Side-chain replacements in a minibinder against a DUF937 domain-containing protein

A surface rich in alanine and threonine offers a binder few large features to grip, and any polar group buried against it must be compensated for the water it loses. This is the problem posed by a largely helical site on a DUF937 domain-containing protein from Acetobacter, where such small side chains lie among larger nonpolar and charged ones. Every structure and outcome here is computed, and none rests on a binding measurement.

Target sequence, possibly one domain of the protein: MTASTTEQLNSVMTKAADTLTAATTDTSGLFSALVQYLEHNGNTGEHELRQNAQIHGLHDQVKQWEQERRPAATTEDVVTKLLPAHAIETLAKQSGLSEKATIKALTGVLPAACHKDHADGKSA

Starting binder sequence: HRERGFFSEEERRRRRRLRRFLILFRIFLLFARFLRSLGNEAGLRQLMERFREHVHPDRFERMVAAFRAQ

Predicted structure:
């Protein structure tokens, strides 16, 4: 009986921890960090992303994101193909997230950051 | 006096991220202390692993150090 109660408590605490870490994740901060990464040193990050898109057959996907006002989320596989490991490390450090959590958040953030009207971080 | 209107939007977002991290940090310490008070080492390990999976290693090291210092 005690072990079952302990397991239930651990499950509740683990779910609470997951909920709290998700609630404290600031996707607008990751969005800003990603835009800064893409634009640094004369758009070096953007050029790298476009090169990776061509290598992995994702050019049409990125072009679609650039044209859509609210692009749909993508997959973690696509994120890791488009962004090199060093970019993910930089974004994780700047956002305070683990690399795993950064990749998961980037599934929504990366398509949104590719839209051309995001230059000042506002949609109006 | 401090002119709040001079902060950039980026600085306001950075301050919100810091406040959210401090809340997470305090909640981590409360949960960890509670589980240790129960002698629940398996629960403590699970809690630490869940936070380790989400927060940057630099932040996680500070969280663990703060827990050990209490």

The 70-residue starting binder has no reliably predicted position on the target. It is the first working design, and a variant takes over that role only by improving on it.

Round 1. With E53→D, the predicted affinity of the binder for the target stays about where it was. The replacement shortens an acidic side chain in binder helix 2 while keeping its charge. Neither version docks convincingly, and E53 is retained.

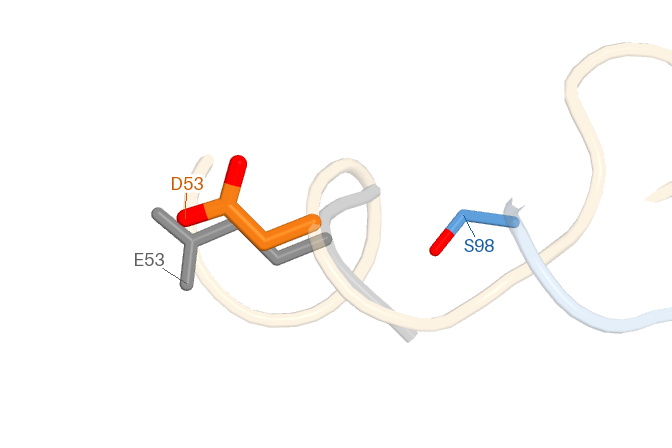
Binder E53→D near target S98, with the old side chain gray, the new one orange and target residues blue. Dashes in these pictures mark polar contacts in a single prediction; the description keeps to bonds found in a majority of the models.

Round 2. Put simply, Q46→E + R50→V + E53→Y is predicted to leave this binder sticking much as before. The variant can be placed on the target: along binder helix 2, E46 rests against target M13, V50 grazes target M13 and L20, and Y53 meets target K100 and makes a backbone hydrogen bond to target S98. These contacts bring no clear advantage, and the set is dropped.

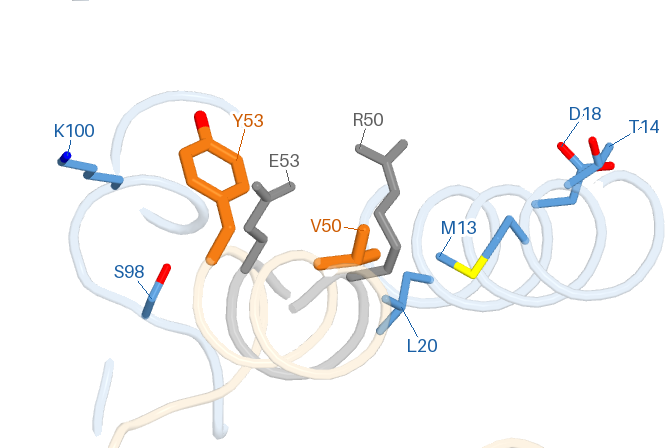
Binder E53→Y + R50→V, with target M13, T14, D18, L20, S98 and K100.

Round 3. The binder with R17→L + L24→S + R59→T is a weaker predicted hit than the working design. It gives up arginines in helices 1 and 3 and a nonpolar side chain in helix 1. With neither design reliably placed, contacts cannot explain the decline.

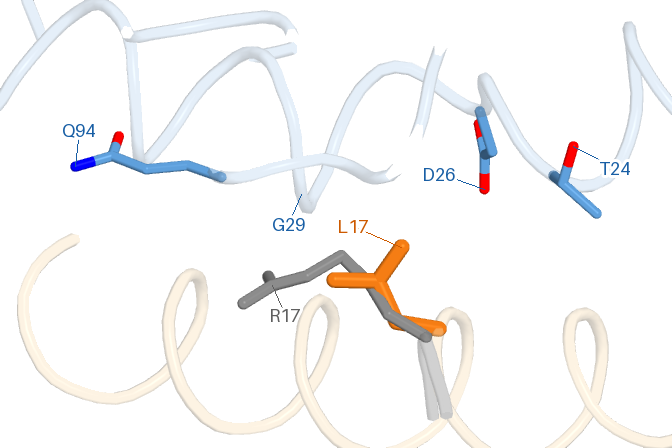
Binder R17→L, with target T24, D26, G29 and Q94.

Round 4. The H54→D variant's modelled binding parallels that of the working design. A carboxylate replaces an imidazole ring in binder helix 2, but the binding mode remains uncertain, so the tie says little about this position. H54 stays.

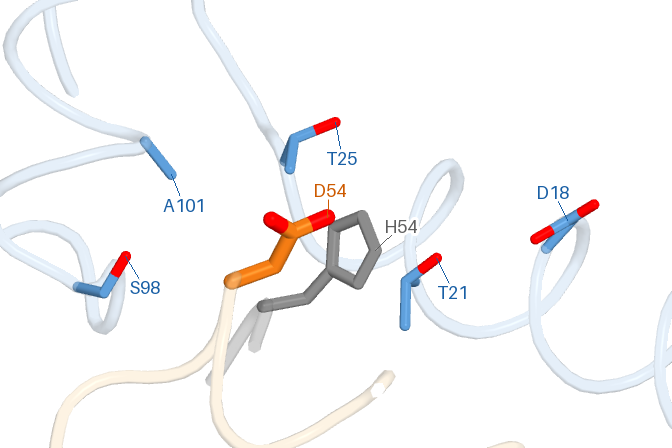
Binder H54→D, with target D18, T21, T25, S98 and A101.

Round 5. With R17→F + R50→H + R52→W, the computed affinity falls. Three flexible, charged side chains in binder helices 1 and 2 become aromatic rings. No dependable docking emerges, and the cause of the loss is unresolved.

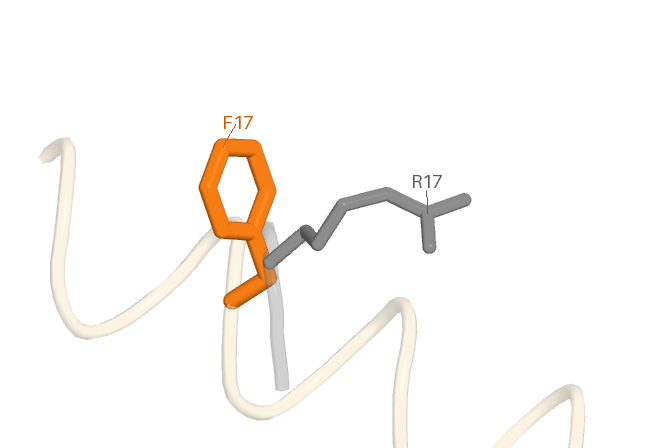
Binder R17→F, with the old binder laid onto the new pose and no target residue close enough to draw.

Round 6. R17→K + F31→R + H56→F is expected to make this binder stick less tightly. Binder helix 1 keeps its charge at position 17 and acquires one at 31, while loop position 56 becomes more nonpolar. Again there are no trustworthy contacts to interpret.

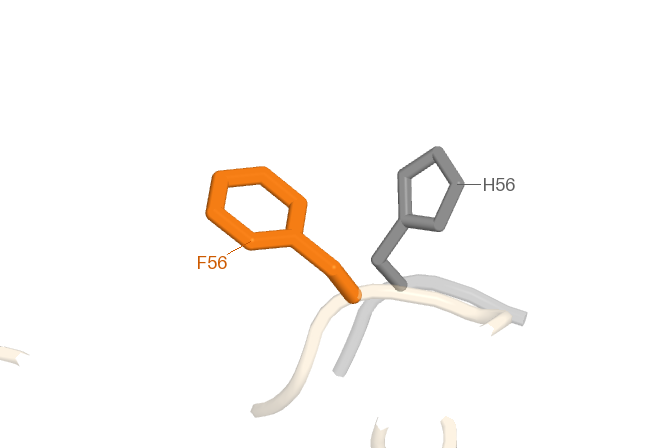
Binder H56→F, with the old binder laid onto the new pose and no target residue within drawing range.

Round 7. The binder with L47→P is predicted to be a hit comparable to the working design. It adopts a defined position, with binder P47 against target M13. Proline tends to strain a helix, which may offset any benefit of this helix 2 contact. The starting sequence remains the working design.

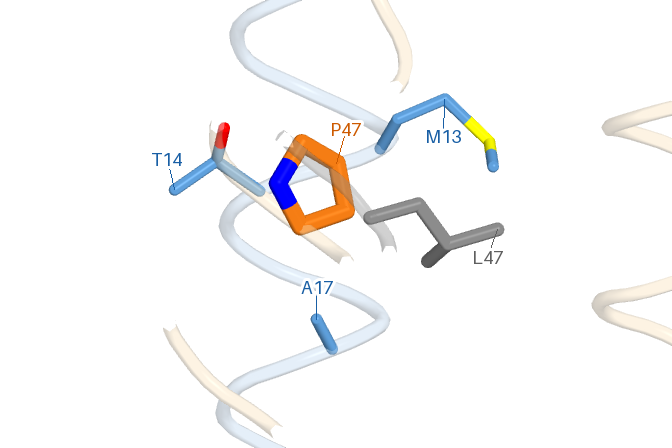
Binder L47→P, with target M13, T14 and A17.

Round 8. The F31→M variant's predicted binding far outperforms that of the working design. Whereas the phenylalanine version has no settled placement, M31 in binder helix 1 nestles against target M13, A16 and A17. A flexible, unbranched side chain plausibly fits this nonpolar patch better than a rigid ring does. The gain belongs to this single replacement, which is carried forward.

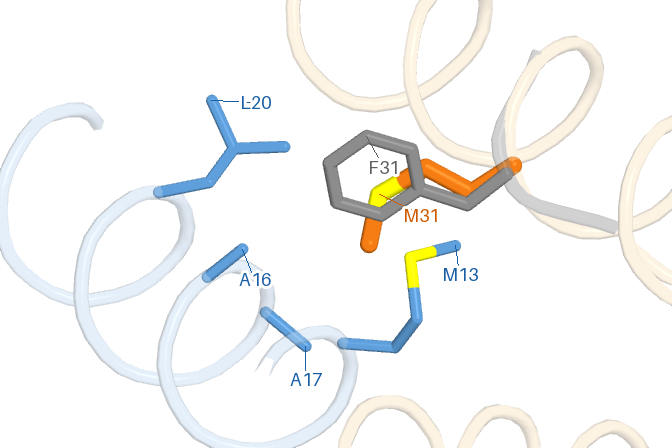
Binder F31→M, with target M13, A16, A17 and L20.

Round 9. With H54→D, now on the M31 background, the predicted affinity falls sharply. Binder H54 lies against target T21, L97 and A101 and hydrogen-bonds to target T25 and the T21 backbone. Aspartate still touches and hydrogen-bonds to target T21 and keeps the main-chain bond with target S98, but loses the other partners. New contacts from binder R50 to target A17 and D18 do not compensate. The replacement that is neutral in round 4 probably matters now because there is a defined interface to damage.

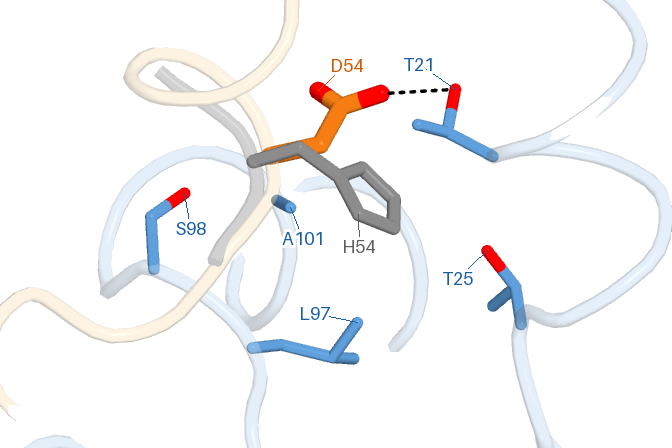
Binder H54→D, with target T21, T25, L97, S98 and A101.

Round 10. Put simply, R17→Y + L35→D + F51→L is predicted to make this binder stick far less tightly. In the working design, binder R17 touches target D26 and hydrogen-bonds to the target Q94 backbone, binder L35 covers target M13, and binder F51 spans target A17, L20 and T21. The variant can no longer be placed reliably. A carboxylate facing methionine is a likely liability, although the three effects cannot be separated.

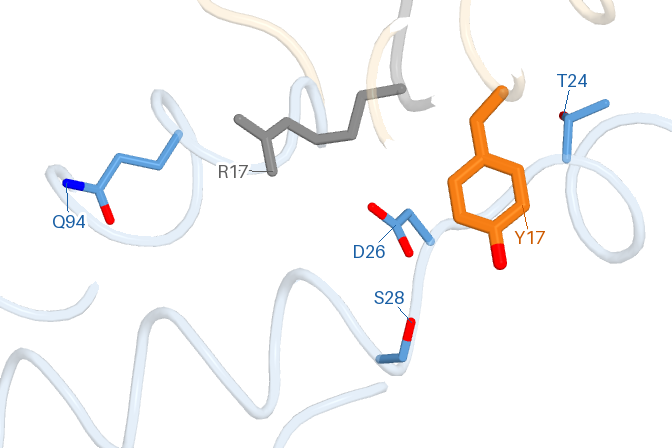
Binder R17→Y, with the variant laid onto the earlier design's pose beside target T24, D26, S28 and Q94.

Round 11. The binder with E10→N + R20→L + N40→G is a much weaker predicted hit than the working design. Binder position 10 gains a hydrogen bond to target Q36. However, leucine in helix 1 keeps none of binder R20's contacts with target T24, T25 and D26, including the D26 salt bridge, and glycine in the loop loses binder N40's hydrogen bond to target N10. The binder shifts, trading several packing contacts for others. The lost polar links may have held it in register.

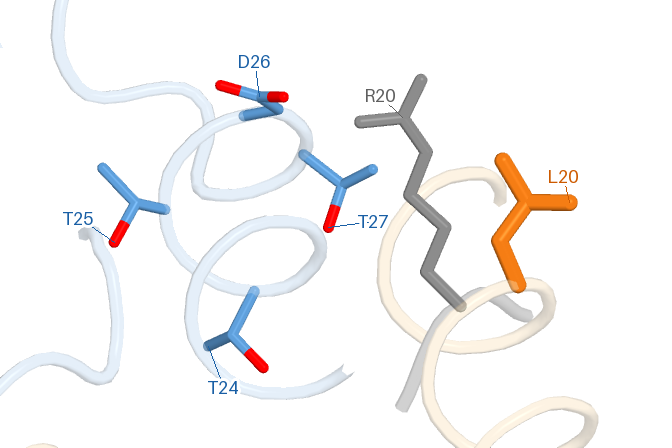
Binder R20→L, with target T24, T25, D26 and T27.

Round 12. The E9→P + R59→D + R68→E variant's computed binding far outperforms that of the working design. Binder positions 9 (helix 1) and 68 (helix 3) make no lasting target contact before or after, and position 59 (helix 3) loosens its contact with target G96. Elsewhere, binder E10 settles against target Q36 and binder R13 against target G29 and A33, while binder R17 and R20 lose contacts around target D26.

These exchanges do not readily explain so large a gain. Reduced positive charge on an arginine-rich binder, or proline stiffening the beginning of helix 1, may contribute. All three replacements are carried forward.

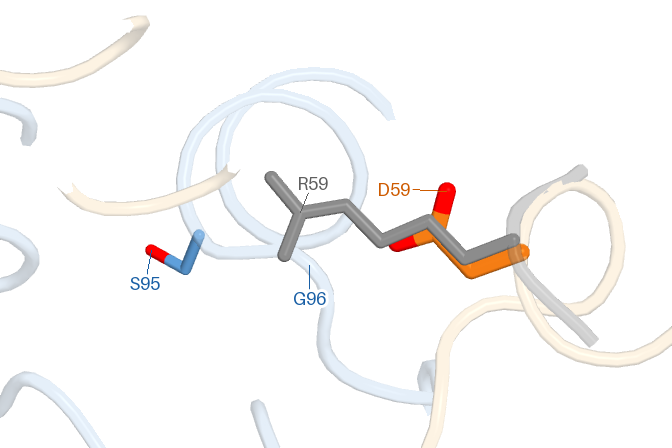
Binder R59→D, with target S95 and G96.

Round 13. With Q46→H + R50→N + H54→V, the modelled affinity falls. In binder helix 2, position 46 loses its faint contacts, and N50 only brushes target L20, whereas R50 lies on target T14 and pairs with target D18. Binder V54 keeps the main-chain bond to target S98 but meets target L20 and T24 instead of T21. The binder shifts, and its R20 releases target T24. The lost salt bridge and altered seating are both plausible causes.

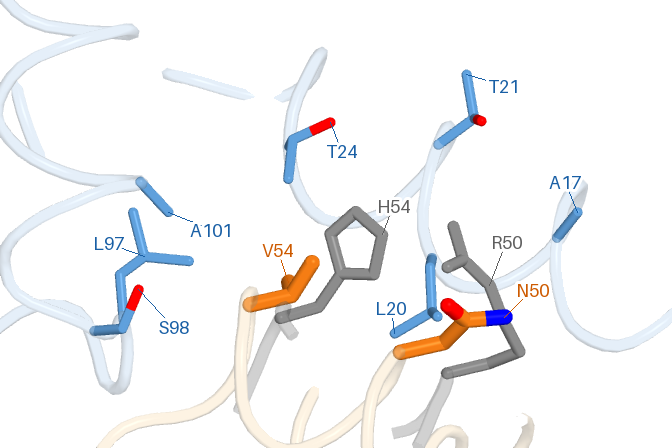
Binder H54→V + R50→N, with target A17, L20, T21, T24, L97, S98 and A101.

Round 14. E10→Q + I23→T + L47→I is expected to make this binder stick far less tightly. Binder Q10 touches target Q36 without the glutamate's hydrogen bond, binder position 23 loses light contact with target L20 and T24, and binder I47 leans on target M13, which leucine only grazes. The binder also moves, breaking its R16 salt bridge to target D26 and its R20 hydrogen bonds to target T24. These indirect losses may explain why modest replacements cost so much.

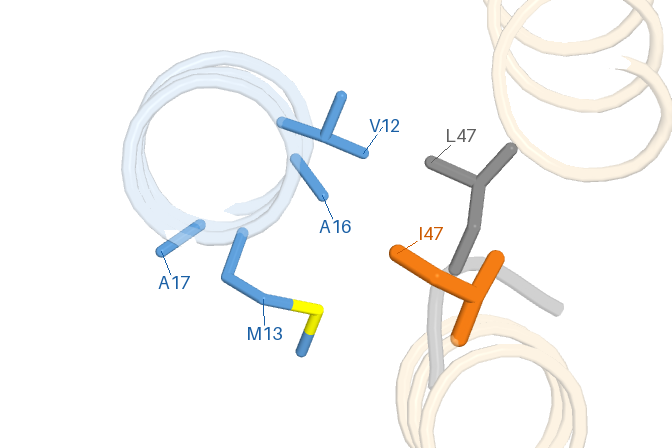
Binder L47→I, with target V12, M13, A16 and A17.

Round 15. The binder with H54→D is a weaker predicted hit than the current working design. The main-chain bond to target S98 survives, but the side chain moves from target T21 to T24, and the displaced binder loses its R20 hydrogen bonds to target T24. Together with round 9, this suggests that histidine seats the docked binder better than a short carboxylate does.

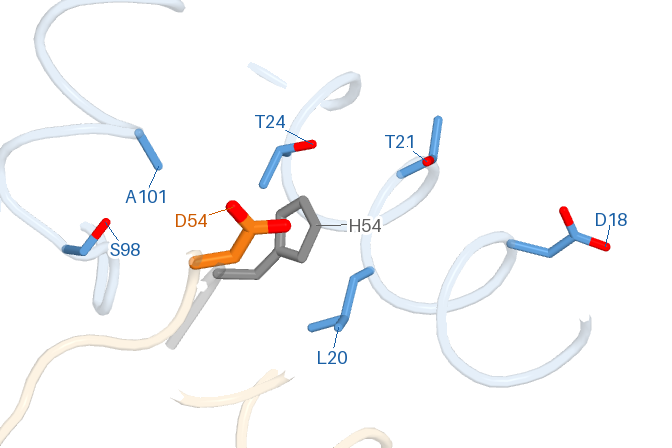
Binder H54→D, with target D18, L20, T21, T24, S98 and A101.

Round 16. The L24→V + F34→W + E53→D variant's predicted binding underperforms that of the working design. In binder helix 1, V24 touches target T24 in place of L20 and T21, while W34 keeps target L9 and adds M13. Binder D53 preserves the backbone hydrogen bond to target S98 and the salt bridge with target K100. Valine's shorter reach is a reasonable suspect, though it is not tested alone.

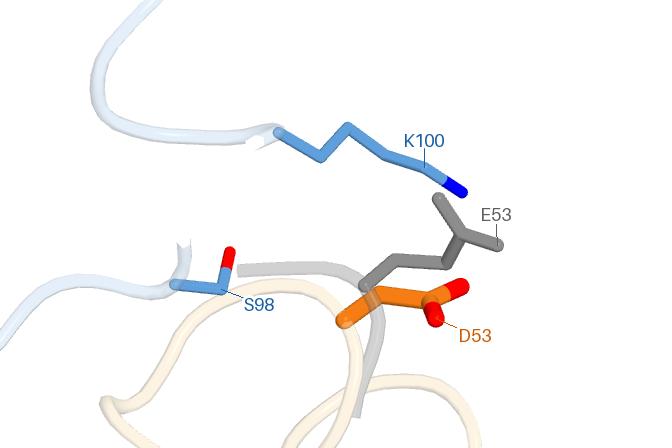
Binder E53→D, with target S98 and K100.

The best design overall is that of round 12, which carries E9→P + F31→M + R59→D + R68→E. It is predicted to bind far better than the starting sequence, through a confidently modelled interface.

Final binder sequence: HRERGFFSPEERRRRRRLRRFLILFRIFLLMARFLRSLGNEAGLRQLMERFREHVHPDDFERMVAAFEAQ

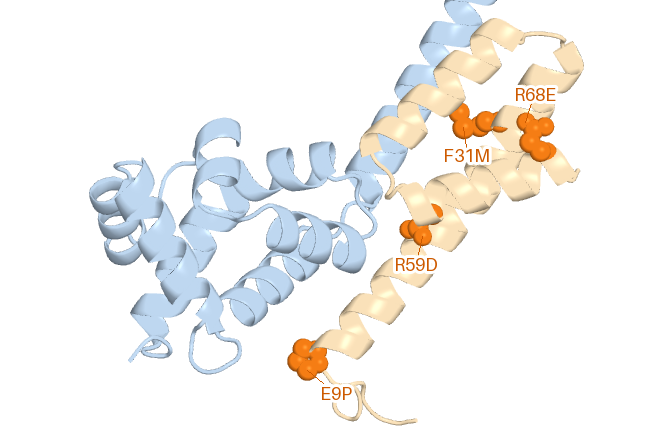
The whole final complex, with the target pale blue, the binder pale orange and side chains that differ from the start as orange spheres.

The predictions favor a binder that covers the target's helical face, from L9 and M13 to A17, L20 and T21, with nonpolar side chains. Binder L24, I27, M31, F34, L35 and F51 do this, and flexible methionine over phenylalanine at 31 is the best-supported choice. Histidine at binder position 54 also has support from single replacements. It rests on target T21, while the backbones of binder E53, H54 and H56 hydrogen-bond to the target loop at S98 and G96.

Around this core, the models favor complementary polar groups, although the evidence comes from contacts and grouped replacements. Binder R16, R50 and E53 form salt bridges with target D26, D18 and K100, respectively. Hydrogen bonds link binder E10 and R13 to target Q36, binder R17 to the target K93 backbone, binder R20 to target T24, and binder N40 to target N10. Binder P9, D59 and E68 are favored as a set despite making little direct contact. The predictions argue against aspartate at binder position 54 once the interface is established and, less directly, against charging or shortening the core side chains or removing the long arginines at binder positions 20 and 50.